A methionine on a loop stands out in this site on the target, a thioredoxin-like fold domain-containing protein. The binder is an antibody Fv. All structures and binding outcomes here come from computer prediction, and none is measured.

Target: MTNIKILTMPGCAHCPEAKELAFKMKEEMPDLMVEVIDVSKHPEVAVQYQLMSAPGIVVNDKLEWAGGVPKENDLREKLKSY

Starting binder: VH: QVQLQQSGAELVKPGASVKLSCKASGYTFTNNELYWVKQRPGQGLEWIGEIYPRDGDTNFNEKFKSKATLTVDKSSSTAYMQLSSLTSEDSAVYYCTRQNQPTYWGQGTLVTVSA VL: DIQMTQSPASLSVSVGETVTITCRASENIYNMLAWYQQKQGKSPQLLVYAASNLADGVPSRFSGSGSGTQYSLKINSLQSEDFGSYYCQHLRKVPFTFGGGTKLEIK

Co-folded model of the target and the binder:
């Protein structure tokens, strides 16, 4: 079971794009688990995943992207590799 | 390994423009914002602005909005900063940086504005 | 914009002493704070991110702490290679401003 966590922060310019991309992947892969975590309310999560700047894109407990949003095909390929 | 390789030092006259480059390698250039930082001799760090290479979107410190123009060339994985209407206040080292874990900084480009 | 007030601006200390540098943010930055070391003529290097996490390869004599608007960098048992300048930076929202810096000099 593959999961993705989108680590967000209020006022983050690219966080809406990261969330939209994750939910698009969920539509393509119904078994995908998607979580959105506001690290301003859960700063321990930013520490846990070593996030420096939002958005953070965590795939199966590994921070794969931060401070930007991957190309759709790159994220799809990462998710399908599990 | 990630590398940000910046262009060489510039000696320019007041009123001119200069275009600095920052070539990225070792990561997917379009996946991360790239920041530019100014440091005048003996002074602190100033955040100039950022560019998102995927779509060219930028955000600036208001202090630099009319001074700096940020662009990217995705095909060469290179970011550019053009500084316009140069004055002695623009004499500084300019860094490009990717702020992730791990972080990467370019080696800096010295710009000297001299009559 | 979030203003970062860093103190002290400079410090003259001896090897072996313990140093604390502080940064105050003008609003809550939710632990989105980094500390950098810059040696003369070099690019800045990350010491601490997310307020309290040491970057890879950073000696354990460095530690970061704080929350909300108040953050600190502590250097225990200062070594000769620790002299240089130190900066905080918030990464809460653009512009990602720096503190004014702290120049750490040998006494």
């Amino acid at each position: 079971m593959t999961n993705i966590k989108i680590l967000t922060m209020p006022g983050c310019a690219h966080c809406p794009e990261a969330k939209e991309l994750a939910f698009k992947m969920k539509e393509e892969m119904p078994d995908l688990m998607v979580e959105v975590i506001d690290v301003s309310k859960h700063p321990e999560v930013a520490v846990q995943y070593q996030l420096m700047s939002a958005p953070g894109i965590v795939v199966n407990d590994k921070l794969e992207w931060a401070g930007g949003v991957p190309k759709e095909n790159d994220l799809r390929e990462k998710l399908k590799s599990y | 390994q990630v590398q940000l390789q910046q262009s060489g030092a510039e000696l320019v006259k007041p009123g001119a423009s200069v275009k600095l480059s920052c070539k990225a390698s070792g990561y997917t250039f379009t996946n991360n914002e790239l920041y530019w930082v100014k440091q005048r001799p003996g002074q602190g760090l100033e955040w100039i602005g950022e560019i998102y290479p995927r779509d060219g979107d930028t955000n600036f410190n208001e202090k630099f909005k009319s001074k700096a123009t940020l662009t990217v060339d995705k095909s060469s994985s290179t970011a550019y900063m053009q500084l316009s209407s140069l004055t002695s206040e623009d004499s500084a080292v300019y860094y490009c940086t990717r702020q992730n874990q791990p972080t990467y900084w370019g080696q800096g480009t010295l710009v000297t504005v001299s009559a | 914009d979030i203003q970062m007030t860093q103190s002290p601006a400079s410090l003259s200390v001896s090897v072996g002493e313990t140093v604390t540098i502080t940064c105050r943010a003008s609003e809550n930055i939710y632990n989105m704070l980094a500390w950098y070391q810059q040696k003369q003529g070099k690019s800045p290097q990350l010491l601490v991110y997310a307020a309290s996490n040491l970057a890879d390869g950073v000696p354990s004599r460095f530690s970061g702490s704080g929350s909300g608007t108040q953050y600190s960098l502590k250097i225990n048992s200062l070594q000769s290679e620790d002299f240089g300048s130190y900066y905080c930076q918030h990464l809460r929202k653009v512009p990602f401003t720096f503190g004014g810096g702290t120049k750490l000099e040998i006494k």

H: and L: mark the binder's heavy and light chains, numbered sequentially rather than by an antibody scheme. Residues without a prefix, such as that methionine, M52, belong to the target. Each mutant is built on and compared with the current lead, the best design so far.

Would L:A50G give a better predicted binder?

Result: No, a worse one. L:A50 in CDR-L2 only grazes V47 and L51, and the mutant has no reliable pose. Glycine may remove a useful methyl group or loosen the loop.

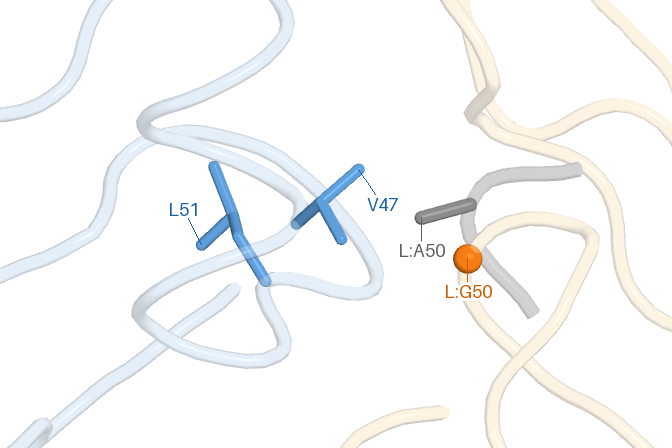
L:A50G near V47 and L51, with the old side chain gray, the new one orange and target residues blue. Dashes in these pictures mark polar contacts in a single prediction; a bond that most other predictions lack is treated as absent in the text.

Does H:N32L weaken or strengthen the modelled grip?

Result: It weakens it. H:N32 in CDR-H1 hydrogen-bonds to the A66 backbone, which a leucine side chain cannot do. That may matter in this arrangement, but the mutant's placement is too uncertain to tell.

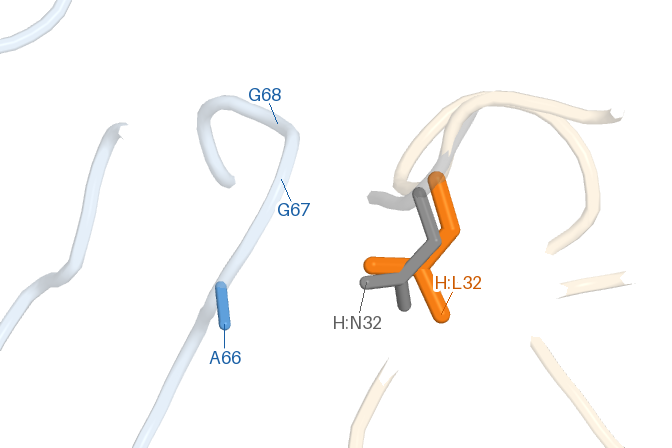
H:N32L near A66, G67 and G68.

Is H:Y52F predicted to strengthen or weaken binding?

Result: To strengthen it, and this becomes the current lead. The CDR-H2 tyrosine rests on H14 and G68 and hydrogen-bonds to the V69 backbone. Phenylalanine keeps only H14. Elsewhere, L:N53 reaches Q50 and H:E33 stops leaning on G67. The hydroxyl seems dispensable, though these contacts do not explain the gain.

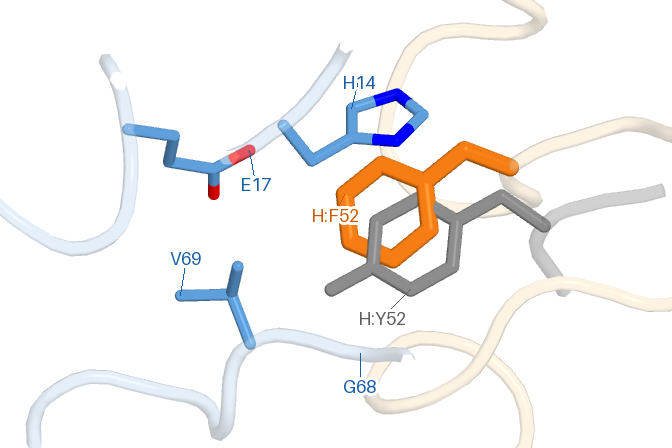
H:Y52F near H14, E17, G68 and V69.

What is the expected effect of H:R54I?

Result: Diminished binding. The CDR-H2 arginine forms a salt bridge with E17, hydrogen-bonds to the V69 backbone and lies against K71. Isoleucine retains just the K71 contact. The pose shifts, moving H:N31 from V69, P70 and K71 toward W65. This position may need a side chain that can form hydrogen bonds.

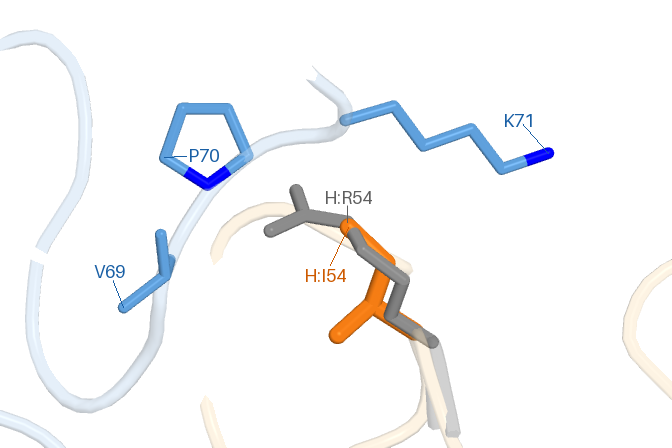
H:R54I near V69, P70 and K71, with the old binder laid onto the new pose.

Would H:N31M + H:E50G + L:N53D make a better binder in the model?

Result: No, a far worse one, with no dependable pose. In the current lead, H:N31 in CDR-H1 touches P70 and hydrogen-bonds to D74 and the V69 and K71 backbones. H:E50 has no steady target contact, and L:N53 sits against Q50. Losing the asparagine's polar partners is a plausible cause, but the replacements cannot be judged separately.

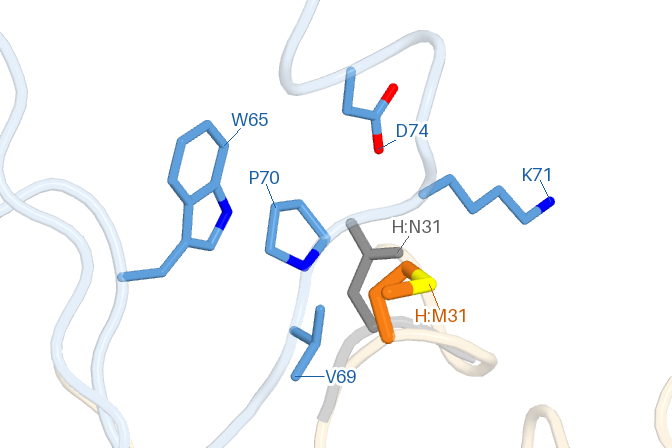
H:N31M near W65, V69, P70, K71 and D74, with the mutant laid onto the earlier pose.

Does H:Q101G loosen or tighten the predicted grip?

Result: It loosens it greatly, leaving no trustworthy pose. H:Q101 in CDR-H3 merely brushes Q50, M52, L63 and A66, too little to explain the loss. It may support the loop's present shape.

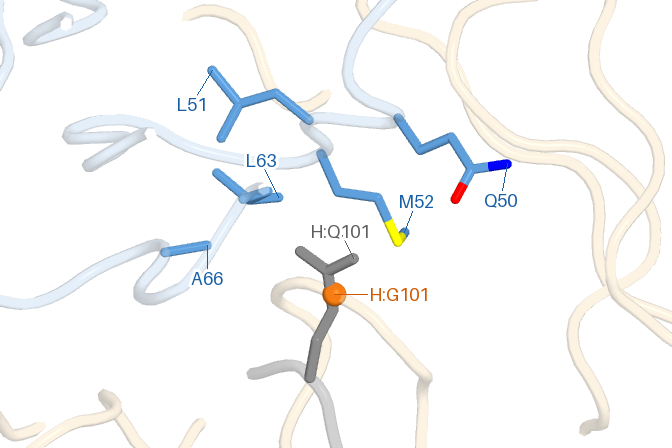
H:Q101G near Q50, L51, M52, L63 and A66.

Is H:E33Y predicted to bind more strongly or more weakly?

Result: Far more weakly. The CDR-H1 glutamate lies against H14 and hydrogen-bonds to it, while the mutant cannot be placed reliably. A bulky, neutral ring may be a poor substitute for a carboxylate beside this histidine.

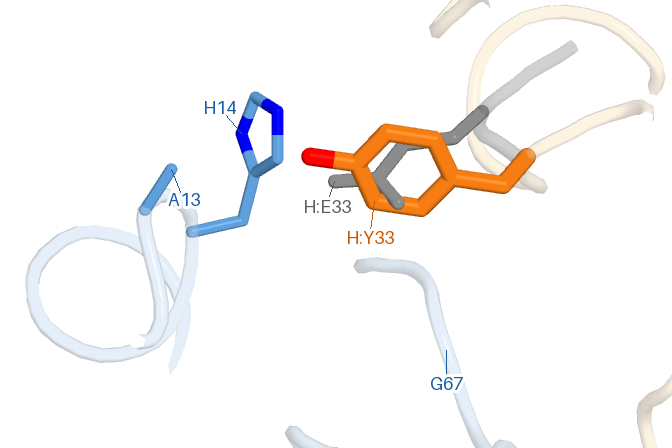
H:E33Y near A13, H14 and G67.

What should be expected of H:R54Q + H:P102G + L:L91G?

Result: Enhanced predicted binding, and all three enter the current lead. H:Q54 gives up arginine's links to E17 and V69, hydrogen-bonds to W65 and D74, and lies along P70 and K71. In CDR-H3, H:G102 skims Q50, where proline had no steady contact. In CDR-L3, L:G91 hardly reaches M52 and S53, which leucine pressed against.

The pose shifts, and H:N31 trades V69, P70 and K71 for W65 and the E64 backbone. No single replacement can take the credit, but the E17 salt bridge appears optional.

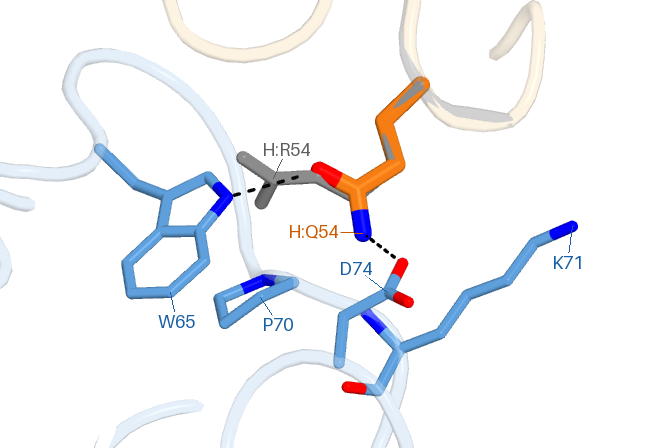
H:R54Q near W65, P70, K71 and D74, with the old binder laid onto the new pose.

Would H:N32F give a better predicted binder?

Result: Yes, and it becomes the current lead. By now H:N32 has only a faint contact with A66, whereas phenylalanine spreads over L63, E64 and A66. H:Q54 exchanges its D74 hydrogen bond for one to the V69 backbone, and the H:G102 backbone bonds to Q50. The ring probably covers strand surface left open by the shift. Leucine was tried in the earlier pose, where it had a hydrogen bond to lose.

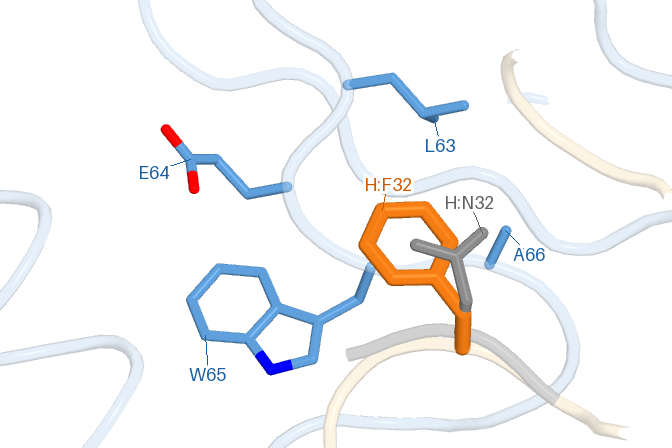
H:N32F near L63, E64, W65 and A66.

Does H:F32S + H:F52Y + L:M32A weaken or strengthen the computed grip?

Result: It weakens it sharply, and no convincing pose emerges. Serine removes the ring covering L63, E64 and A66. Tyrosine restores a hydroxyl where H:F52 now meets G67, G68 and V69. Alanine shortens a CDR-L1 side chain that reaches M9 and M52. Lost nonpolar contact is a likely cause, though each replacement's share is unknown.

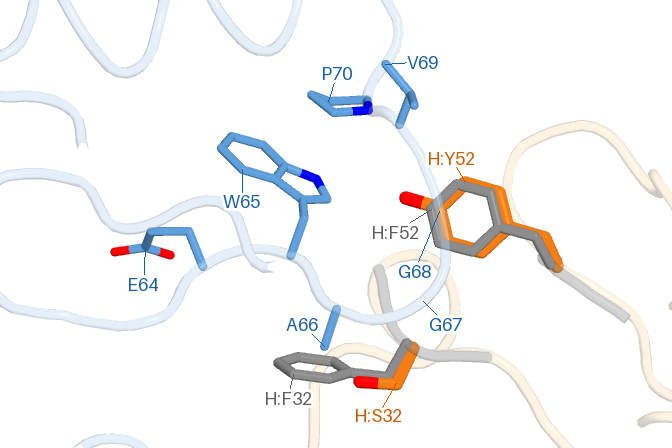
H:F52Y and H:F32S near E64, W65, A66, G67, G68, V69 and P70.

Is H:N31L + H:N100Y + L:G91H predicted to strengthen or weaken binding?

Result: To weaken it greatly, with the pose left unresolved. In the current lead, H:N31 hydrogen-bonds to W65 and the E64 and A66 backbones. H:N100 in CDR-H3 touches A66 and bonds to S53 and the M52 and S53 backbones, while L:G91 sits just off that loop. Broken hydrogen bonds and crowding by the new rings could both contribute.

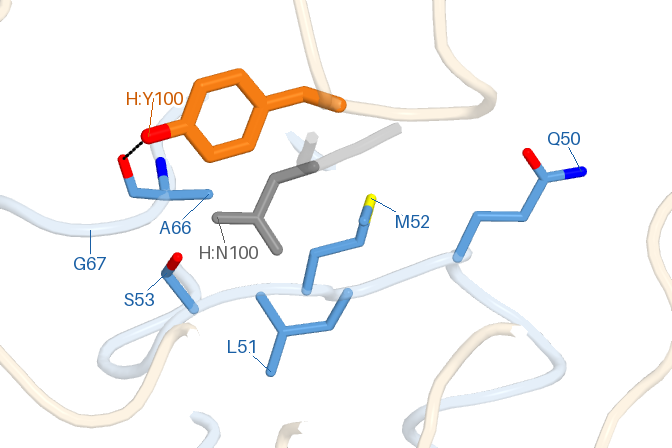
H:N100Y near Q50, L51, M52, S53, A66 and G67.

What is the expected effect of H:N100Q?

Result: Essentially none, so the current lead stays. Glutamine preserves asparagine's contacts and also leans on M52. Elsewhere, H:Q101 loses its bond to the L63 backbone and L:Y30 leaves P10. A slightly longer neutral amide seems to fit.

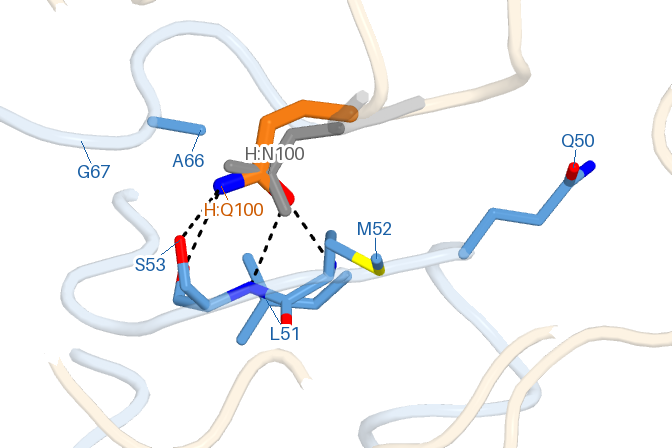
H:N100Q near Q50, L51, M52, S53, A66 and G67.

Would H:N100E make a better binder in the model?

Result: No, a far worse one. Glutamate keeps the hydrogen bonds to M52 and S53 and nestles against L51, M52 and A66. L:Q89 gains contact with M52, and L:Y30 loses P10. The contacts alone do not explain the drop. Since similarly sized glutamine is tolerated, the likely cost is burying a negative charge among nonpolar residues.

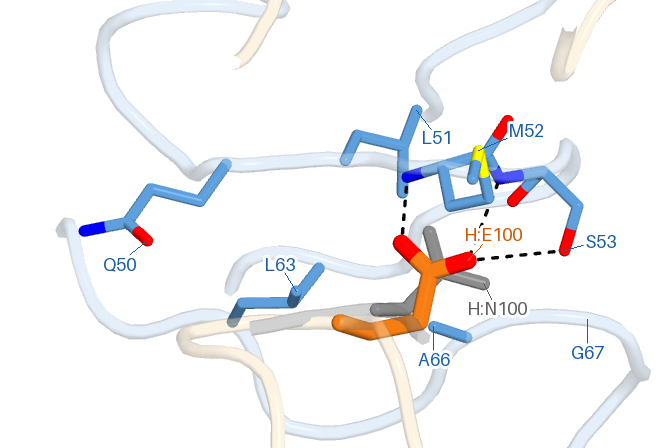
H:N100E near Q50, L51, M52, S53, L63, A66 and G67.

Does H:Q101G, made on the current lead, loosen or tighten the predicted grip?

Result: It tightens it, and is carried forward. Glycine keeps the backbone hydrogen bond with Q50 but gives up glutamine's packing and hydrogen bond at L63. L:Q89 reaches M52, while H:F52 loses V69 and H:G102 its bond to Q50. These changes offer no clear reason for the gain. The same replacement fared far worse earlier, so its effect seems to depend on the pose or on neighbours such as H:F32 and H:G102.

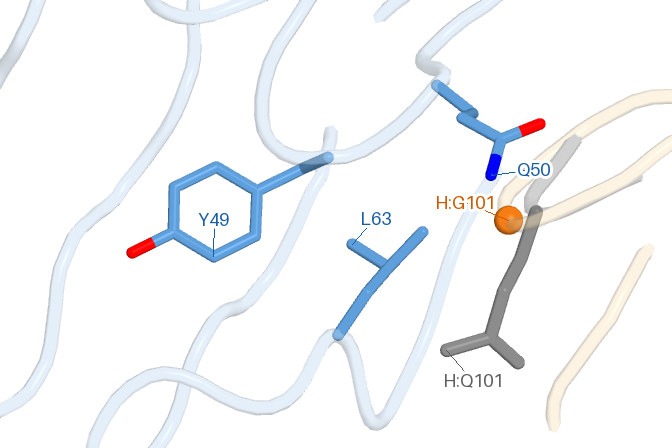
H:Q101G near Y49, Q50 and L63.

Is L:F96V predicted to strengthen or weaken binding?

Result: Neither; it stays about the same, and the current lead is kept. The CDR-L3 phenylalanine rests on S53, whereas valine has no steady target contact. H:E33 gains a hydrogen bond to S53, which may compensate.

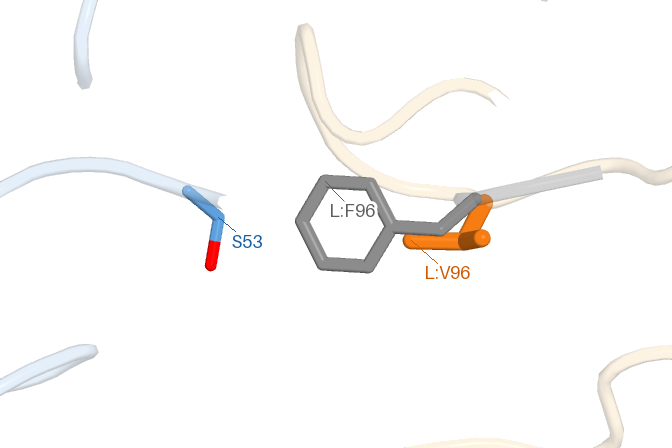
L:F96V near S53.

The best design overall carries H:N32F + H:Y52F + H:R54Q + H:Q101G + H:P102G + L:L91G. It is predicted to bind far better than the start, with a confidently modelled interface.

Final binder: VH: QVQLQQSGAELVKPGASVKLSCKASGYTFTNFELYWVKQRPGQGLEWIGEIFPQDGDTNFNEKFKSKATLTVDKSSSTAYMQLSSLTSEDSAVYYCTRQNGGTYWGQGTLVTVSA VL: DIQMTQSPASLSVSVGETVTITCRASENIYNMLAWYQQKQGKSPQLLVYAASNLADGVPSRFSGSGSGTQYSLKINSLQSEDFGSYYCQHGRKVPFTFGGGTKLEIK

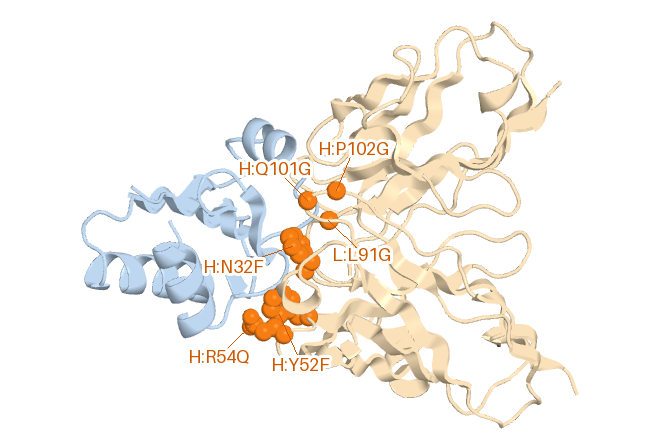
The final complex, with the target pale blue, the binder pale orange and side chains that differ from the start as orange spheres.

What does this target want from a binder?

The predictions favor surrounding M52, here with L:M32, L:A34, L:Q89, H:Q99 and H:N100, and covering M9 with L:Y30, L:M32 and L:R92. They favor a neutral amide at H:100 to hydrogen-bond with the M52–S53 loop. Along the strand from L63 to A66, phenylalanine suits H:32, with asparagine at H:31 supplying hydrogen bonds. Phenylalanine at H:52 covers G67 and G68, and a polar side chain at H:54 meets the V69 and K71 backbones.

They disfavor glutamate at H:100, tyrosine at H:33, isoleucine at H:54 and glycine at L:50, although the last three were tried only on earlier leads. Glycine at H:101 is favored only in the later setting, so a replacement is worth testing again once the pose or its neighbours change.